Client: My target is an ANTAR domain-containing protein from Aurantimonas: MDQIQTQALEAVARASAAGSLLIVRQTAARIATANGISSEEHIDELARIIIGEGGRLGVAMEPGLREAIERLKSEGGGSSVAL

My starting antibody Fv is: VH: QVQLQQSDAELVKPGASVKISCKASGYTFTSHQTHWAKQKPEQGLEWIGYILPLNGNTKYNEKFKGKATLTADKSSSTAYMQLNSLTSEDSAVYFCKRGLLGHWGQGTTLTVSS VL: DIQMTQSPASLSVSVGETVTITCRASENIGSYLAWYQQKQGKSPQLLVYAASNLADGVPSRFSGSGSGTQYSLKINSLQSEDFGSYYCQHLRKEPFTFGGGTRLEIK

The two are predicted to dock like this:
């Protein structure tokens, strides 16, 4: 998890630096593959970590998950969500 | 190509107010936080705060609450920072930036002189 | 607020030397750290994000390292274009404070 948390931070920080849209499911899948993770449950957990970091750093995101959209709405306007 | 074009240098008297502009191009202005930072001559950088133009949400470093007011005009893709009740301690270069880690504007030099 | 203590405040070195600049955070920041270079008269530019990742276009002679509260920026084989000021900034929580800066002067 420490390595996965770091990789999530790296992905979010890269998006911040580039001003790019962070595509959450693609990012989670890429990090999962890099760590030998194929379980859908673990990939979903990784996606939640990425959404948390993206919200914290105010990065524009395209969430694939309904839960992520609801969380960003409830946390206020620190991040934009692609429609 | 991303650009953040800031307004020209200002020379103002103590007690006045100034409004610094930051015109964005080359990216979706409304979707990214615009951050502001202060740099005194020969001193370090201070984070002031940000605005998300999409919804107008702001956050401020407590040190700058009451001093700085951040706004954005979505139709012109321009962010603004107003500084009030100016003193010589407000003399600095002020930068806008796309996001926490993104591209920086060229800076606006503010000189507060009696 | 998290305080960032950056050292040294200034450093005078020759081209070709290796330089290390350090930042200490007042609490664990979990690799949530960026480094910037600012050449005289210019805007700061991102060098390193997430403690150890080089930003696009940054020469490989730059490297970032550290964890917890201790972080370093290393410049191997210093070039004449590397003179200027360097700043760290934590990304852990608001306010996102900067270190005090390091002025790097070329002999």
């Amino acid at each position: 998890m420490d390595q996965i948390q770091t990789q999530a931070l790296e992905a979010v920080a890269r998006a911040s630096a580039a001003g790019s849209l962070l595509i959450v499911r693609q990012t989670a899948a890429r990090i999962a593959t890099a760590n030998g993770i194929s379980s859908e449950e673990h990939i979903d957990e990784l996606a939640r970590i990425i959404i948390g970091e993206g919200g914290r750093l105010g990065v524009a995101m395209e969430p694939g998950l309904r839960e992520a959209i609801e969380r960003l709405k409830s946390e206020g306007g620190g991040s934009s969500v692609a429609l | 190509q991303v650009q953040l074009q800031q307004s020209d240098a200002e020379l103002v008297k103590p007690g006045a107010s100034v409004k610094i502009s930051c015109k964005a191009s080359g990216y979706t202005f409304t979707s990214h936080q615009t951050h502001w930072a202060k740099q005194k001559p020969e001193q370090g950088l201070e984070w002031i705060g940000y605005i998300l133009p999409l919804n107008g949400n702001t956050k401020y470093n407590e040190k700058f609450k009451g001093k700085a007011t951040l706004t954005a005009d979505k139709s012109s893709s321009t962010a603004y920072m107003q500084l009030n009740s100016l003193t010589s301690e407000d003399s600095a270069v002020y930068f806008c930036k796309r996001g926490l880690l993104g591209h920086w504007g060229q800076g606006t030099t503010l000189t507060v002189s009696s | 607020d998290i305080q960032m203590t950056q050292s040294p405040a200034s450093l005078s070195v020759s081209v070709g030397e290796t330089v290390t600049i350090t930042c200490r955070a007042s609490e664990n920041i979990g690799s949530y750290l960026a480094w910037y270079q600012q050449k005289q008269g210019k805007s700061p530019q991102l060098l390193v994000y997430a403690a150890s990742n080089l930003a696009d276009g940054v020469p490989s002679r730059f490297s970032g390292s550290g964890s917890g509260t201790q972080y370093s920026l290393k410049i191997n084989s210093l070039q004449s274009e590397d003179f200027g000021s360097y700043y760290c900034q934590h990304l852990r929580k608001e306010p996102f404070t900067f270190g005090g800066g390091t002025r790097l002067e070329i002999k």

How does it sit?

Consultant: The structures and binding effects here are predictions from modelled interfaces, not measurements. Numbering is sequential along each chain. VH Arg98 and Leu101 hydrogen-bond to the backbone of target Ser16 to Ala18, where a helix ends. VH Ser31, Leu52 and Asn57 meet the target's glycine- and serine-rich tail, while VL Tyr32 lies against target Leu9, Glu53, Arg56 and Leu57.

Client: Should I expect VH Leu52→Tyr/Asn57→Asp to boost binding?

Consultant: No, expect a steep decline. The original residues touch target Ser79 and Gly77, respectively. The mutant cannot be placed reliably, so the cause is unclear.

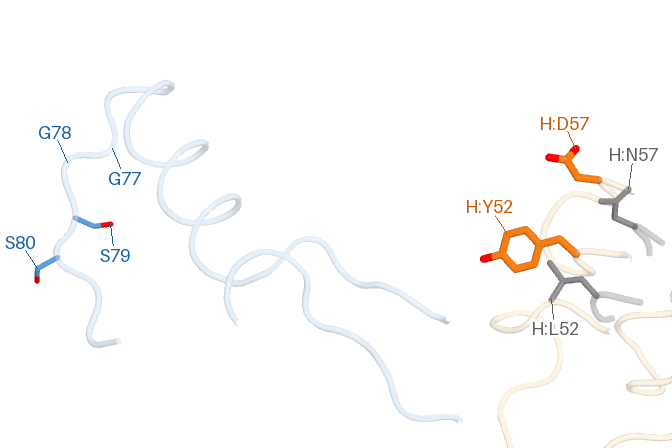
VH Leu52→Tyr/Asn57→Asp near target Gly77 to Ser80, with old side chains gray, new ones orange and target residues blue. In every panel, a dashed line is a polar contact in that particular model; the text counts only contacts that most of the models share.

Client: Does the VH Ser31→Gly/VH Leu52→Trp/VL Tyr32→Ile mutant lose affinity?

Consultant: Yes, a large loss is predicted, with no dependable pose. Isoleucine cannot reproduce the tyrosine's hydrogen bonds to target Glu53 and Arg56, though either VH mutation could also hurt.

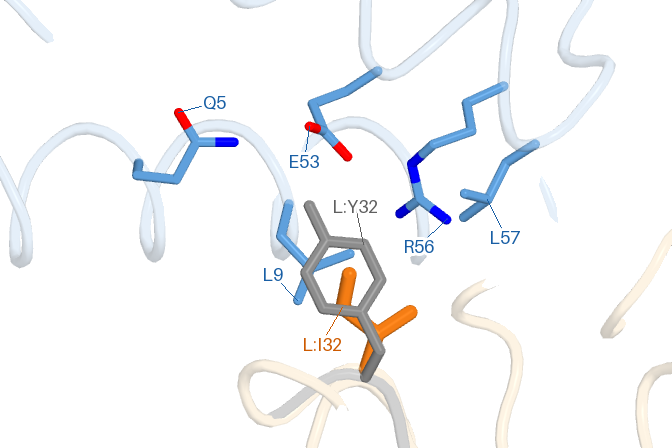
VL Tyr32→Ile, overlaid on the earlier pose near target Glu53 and Arg56.

Client: Verdict on VH His32→Leu/VH Gln33→Ser/VL Tyr32→Phe?

Consultant: Very detrimental in the model, and the placement is uncertain. All three original side chains make hydrogen bonds: histidine to the target's Gly19 backbone, glutamine to its Gly78 backbone, and tyrosine to its Glu53 and Arg56. Disrupting them together is plausibly costly.

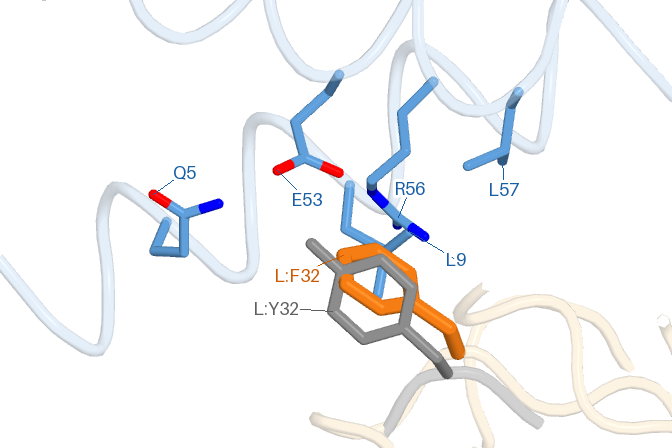
VL Tyr32→Phe, overlaid on the earlier pose near target Leu9, Glu53 and Arg56.

Client: After VH Ser31→Trp alone, does the binder attach better?

Consultant: No, it is predicted to attach far less well. The serine's backbone bonds to target Ser80. Tryptophan's bulk may be hard to accommodate, but there is no trustworthy pose to show why.

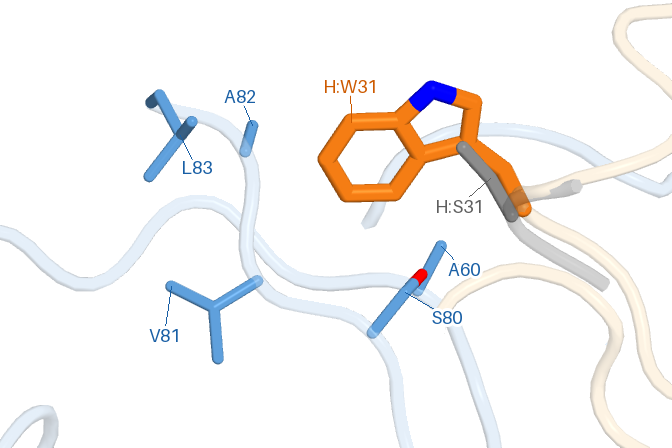
VH Ser31→Trp, overlaid on the earlier pose near target Ala60 and Ser80.

Client: With VH Ser31→Trp/Gly99→Asn, is binding tightened or loosened?

Consultant: Greatly tightened, by the prediction. VH Trp31 keeps the backbone bond to target Ser80 and also rests against it. Where glycine made no steady contact, VH Asn99 touches target Ser16 and hydrogen-bonds to its backbone. Since tryptophan alone fares badly, asparagine makes the difference here, perhaps by anchoring the helix end. This becomes the best design so far.

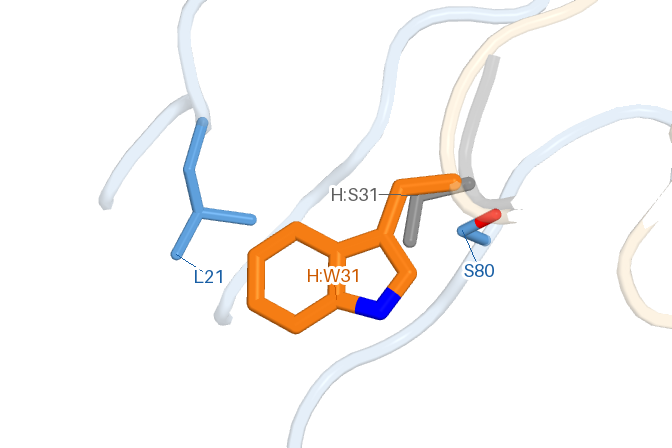
VH Ser31→Trp near target Leu21 and Ser80.

Client: Is it true that adding VH Leu100→Gln would leave binding unaffected?

Consultant: No, predicted binding drops sharply. Leucine only grazes target Ser16 and Leu57, whereas glutamine packs against that Leu57, so the contacts don't explain the loss.

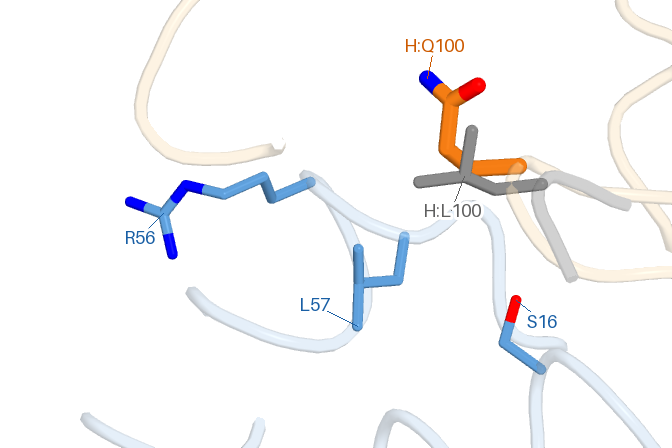
VH Leu100→Gln near target Ser16, Arg56 and Leu57.

Client: Should I expect VH Asn57→Tyr to boost binding?

Consultant: No, expect little change. Tyrosine lies against target Gly76 to Gly78, which asparagine only brushes, and VH His32 gains contact with target Ser20. Covering a probably flexible stretch may earn little. The mutation is not kept.

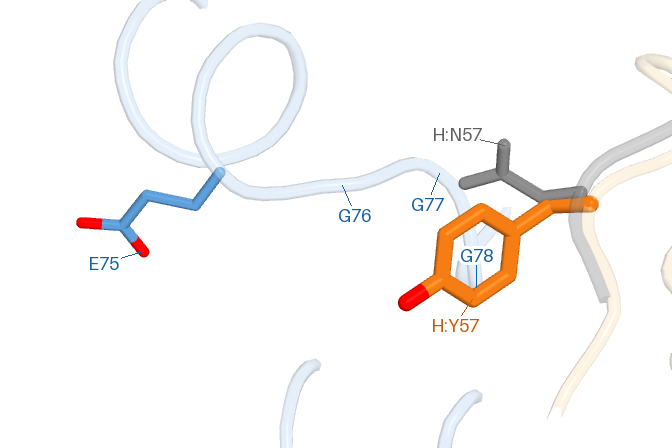
VH Asn57→Tyr near target Glu75 to Gly78.

Client: Does VH Asn57→Val/VH Asn99→Gly/VL Asn53→Ser cost affinity?

Consultant: Yes, computed affinity falls heavily, and no convincing pose emerges. Glycine removes the side chain that bonds to target Ser16, a plausible cause, though VL Asn53's contact with target Glu10 may also matter.

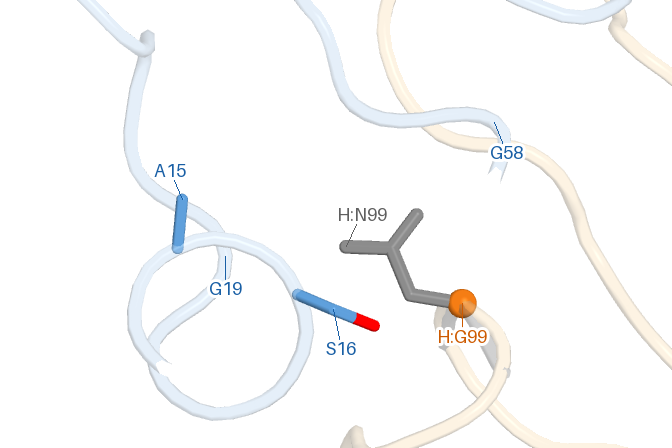
VH Asn99→Gly, overlaid on the earlier pose near target Ser16 and Gly19.

Client: Verdict on VH Leu52→Ala?

Consultant: Predicted to be strongly detrimental. Leucine rests on target Gly78 and Ser79, while alanine makes no lasting contact, apparently being too short to reach.

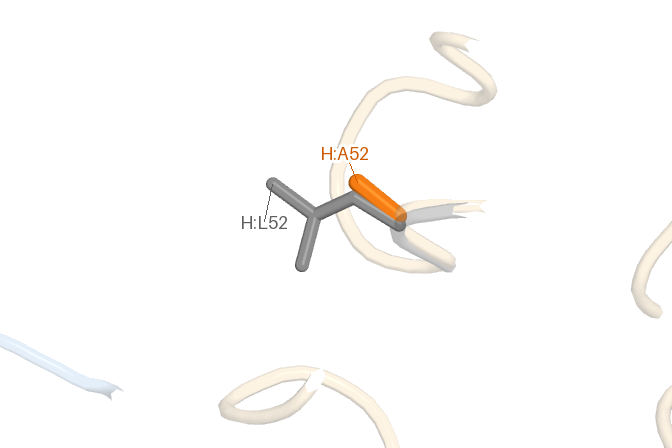
VH Leu52→Ala, with the old binder overlaid on the new pose and no target residue near enough to draw.

Client: Does the binder attach better after VH Asn57→Gln/Arg98→Ile?

Consultant: No, much less well in the model. VH Arg98 bonds to the backbone of target Ala17 and Ala18, while isoleucine merely skims target Ser16 and Gly19. A helix end exposes carbonyls that suit arginine's hydrogen-bond donors, so I suspect that loss, especially as VH position 57 makes little contact either way.

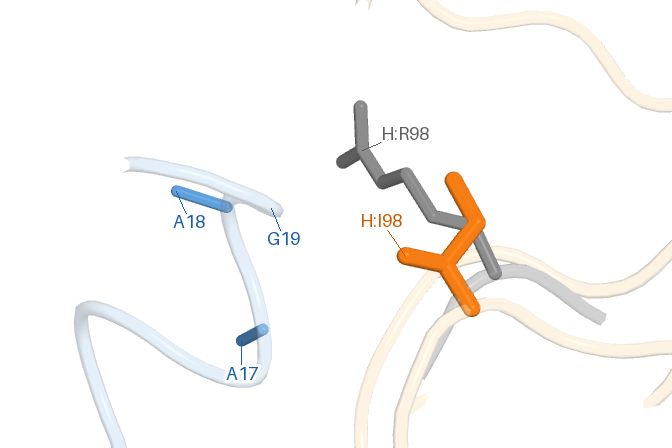
VH Arg98→Ile near target Ala17, Ala18 and Gly19.

Client: With VH Leu101→Thr, is binding tightened or loosened?

Consultant: Much loosened, by the prediction, with no reliable placement. Leucine covers target Ala13, Ser16 and Ala17, a largely nonpolar patch that the shorter, more polar threonine probably fits poorly.

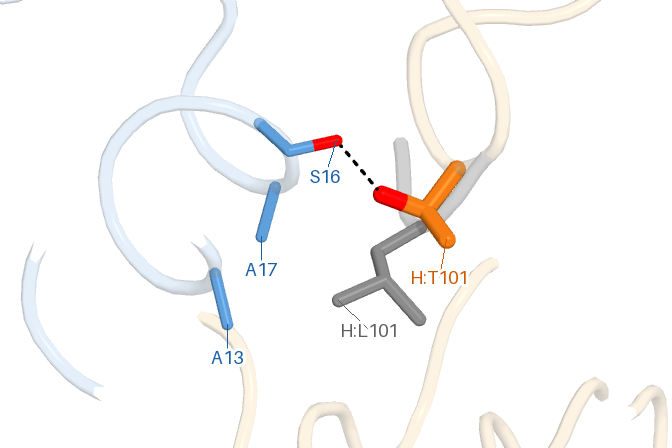
VH Leu101→Thr near target Ala13, Ser16 and Ala17.

Client: Would VH Asn57→Asp/Asn99→Gly leave binding unaffected?

Consultant: No, a large drop is expected. Neither new residue holds a target contact, although VL Leu46 now meets target Ala17. Losing the hydrogen bond to target Ser16 is again a likely cause, but it isn't isolated.

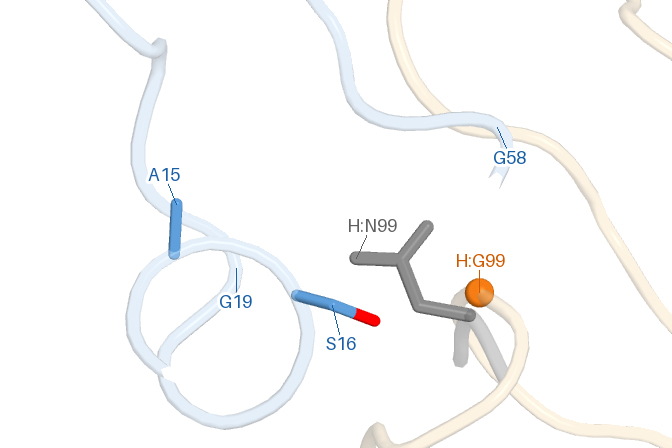
VH Asn99→Gly near target Ala15, Ser16 and Gly19.

Client: Should I expect a boost from VL Ser31→Leu?

Consultant: Yes, a boost is predicted. Serine hardly reaches target Leu9, whereas leucine settles against target Thr6. VL Tyr32 also gains a hydrogen bond to target Arg56, and VL Tyr49 a contact with target Glu10. The larger nonpolar side chain may seat VL better along the first helix. This is now the best design so far.

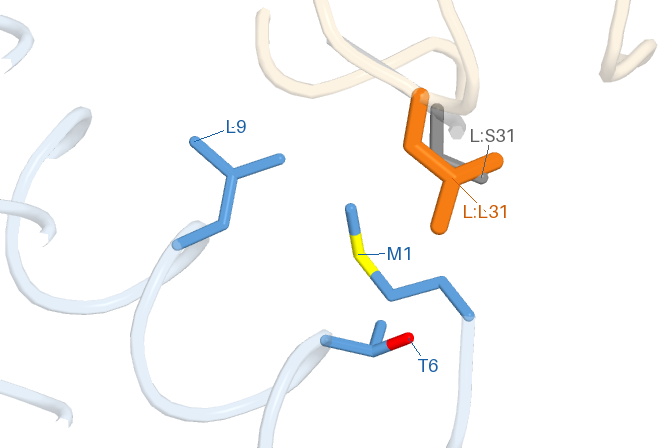
VL Ser31→Leu near target Met1, Thr6 and Leu9.

Client: Does the VH Leu101→Lys/VL Asn53→Lys mutant lose affinity?

Consultant: Yes, a great deal in the model, and its pose is unresolved. VL Lys53 could in principle pair with target Glu10, but VH Lys101 puts a charge where leucine covered target Ala13 and Ala17, which seems the likelier problem.

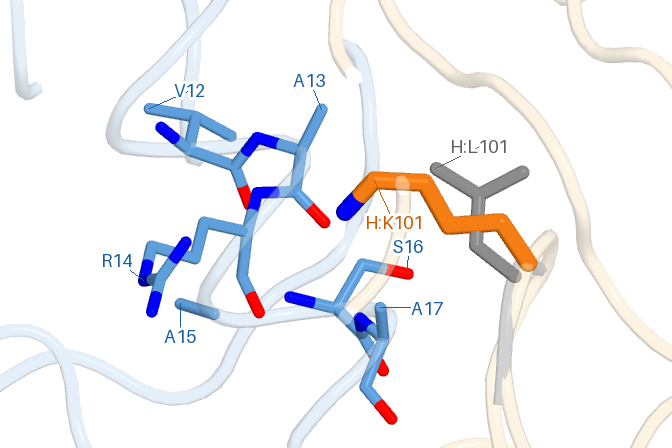
VH Leu101→Lys, overlaid on the earlier pose near target Ala13, Ser16 and Ala17.

Client: Verdict on VH Gly26→Lys/VH Asn57→Asp/VL Arg92→Tyr?

Consultant: Predicted to be beneficial. VL Arg92 holds a positive charge near target Arg56, while the neutral tyrosine bonds to that residue through its own backbone. VH Lys26 adds only a glancing touch on target Gly78, and VH position 57 has no steady contact before or after. Relieved repulsion is plausible, though the credit can't be separated. All three mutations carry forward.

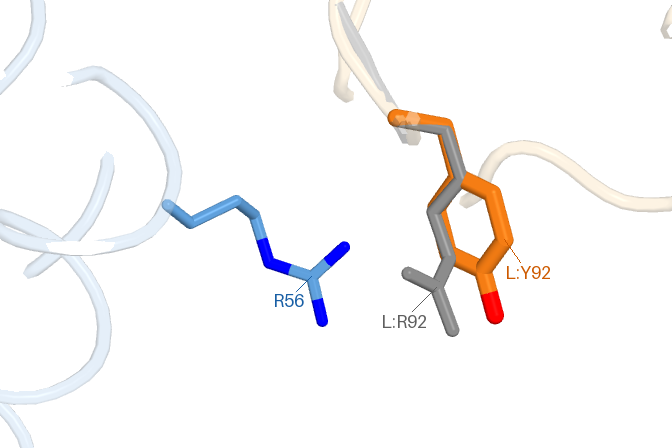
VL Arg92→Tyr near target Arg56, with the old binder overlaid on the new pose.

Client: After VH Trp31→Arg/VH Asn99→Gly/VL Asn53→Lys, does it attach better?

Consultant: No, expect far weaker attachment. In the best design so far, VH Trp31 nestles among target Leu21, Arg71, Leu72, Glu75 and Ser79, hydrogen-bonding to the glutamate. Arginine instead meets target Ala60 and Met61, and VH positions 98, 99 and 101 lose bonds to the helix end. A new salt bridge from VL Lys53 to target Glu10 apparently cannot compensate.

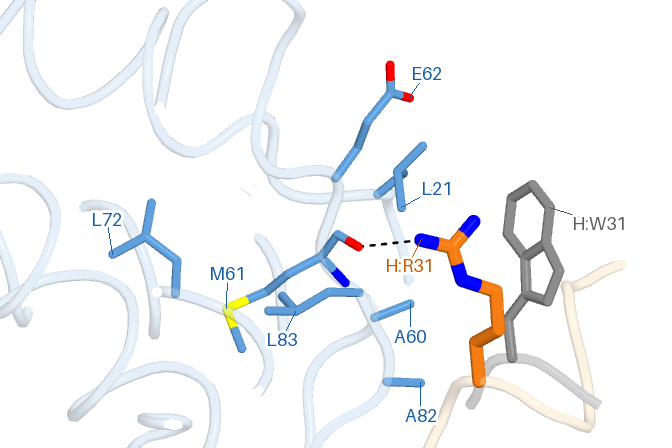
VH Trp31→Arg near target Leu21, Ala60, Met61 and Leu72.

Client: With VH Trp31→Ser/VH Asn99→Gly/VL Leu31→Asn, is binding tightened or loosened?

Consultant: Greatly loosened, as modelled. Serine trades tryptophan's broad packing for a faint touch on target Ala60, and glycine loses the bond to target Ser16. VL Asn31 just brushes target Leu9, where leucine covered target Met1 and Thr6. Each loss may contribute.

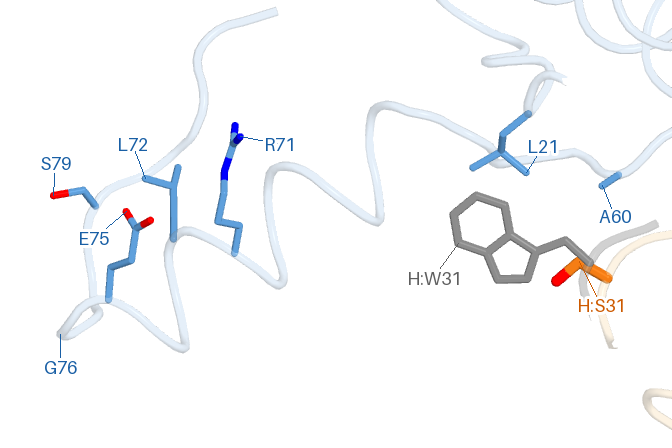
VH Trp31→Ser near target Leu21, Ala60, Leu72 and Glu75.

Client: Is it true that VL Tyr32→Lys would leave binding unaffected?

Consultant: No, predicted binding falls steeply, leaving no credible pose. Tyrosine contacts target Met1, Leu9, Arg56 and Leu57 and hydrogen-bonds to target Glu53. Lysine lacks that broad ring and might be repelled by the arginine.

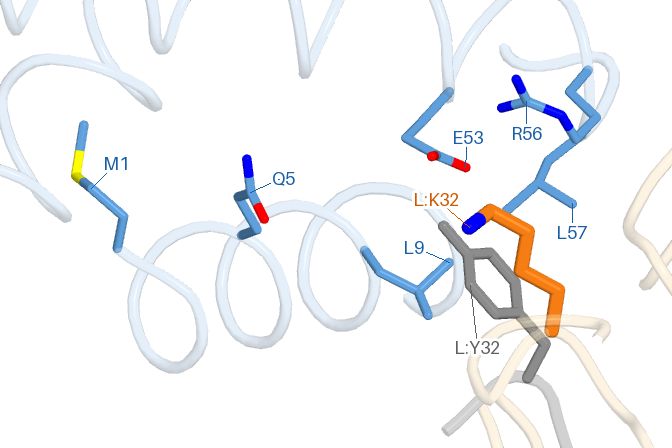
VL Tyr32→Lys near target Leu9, Glu53, Arg56 and Leu57.

Client: Which design is best overall?

Consultant: The one carrying VH Gly26→Lys/Ser31→Trp/Asn57→Asp/Gly99→Asn and VL Ser31→Leu/Arg92→Tyr. Its interface is confidently modelled, and its predicted binding is far better than at the start: VH: QVQLQQSDAELVKPGASVKISCKASKYTFTWHQTHWAKQKPEQGLEWIGYILPLNGDTKYNEKFKGKATLTADKSSSTAYMQLNSLTSEDSAVYFCKRNLLGHWGQGTTLTVSS VL: DIQMTQSPASLSVSVGETVTITCRASENIGLYLAWYQQKQGKSPQLLVYAASNLADGVPSRFSGSGSGTQYSLKINSLQSEDFGSYYCQHLYKEPFTFGGGTRLEIK

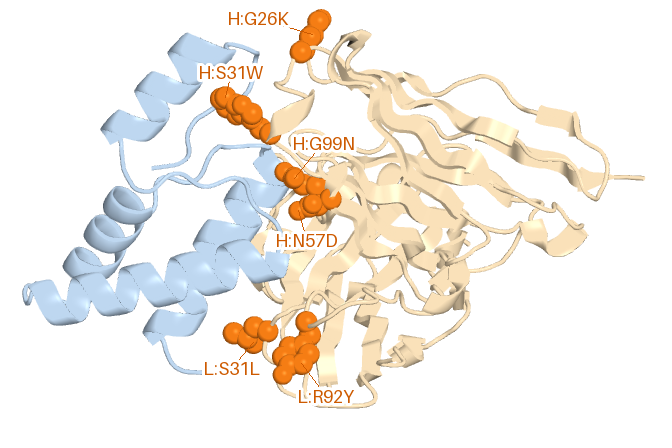
The final complex, with the target pale blue, the binder pale orange and side chains that differ from the start as orange spheres.

Client: What does this target want from a binder?

Consultant: The predictions favor hydrogen-bond donors facing the backbone of target Ser16 to Gly19, supplied by VH His32, Arg98 and Asn99, with nonpolar VH Leu101 covering the neighboring alanines. Aromatics flank this center: VL Tyr32 near target Leu9 and Glu53, and VH Trp31 near target Leu21 and Leu72, though the tryptophan is favored only alongside VH Asn99. Leucine is preferred at VL 31, VH 52 and, for unclear reasons, VH 100. An uncharged VL 92 probably suits target Arg56, while VH 57 seems tolerant.

They argue against removing those donors, shortening the leucines, or putting charged or small polar side chains where leucines and rings provide the packing.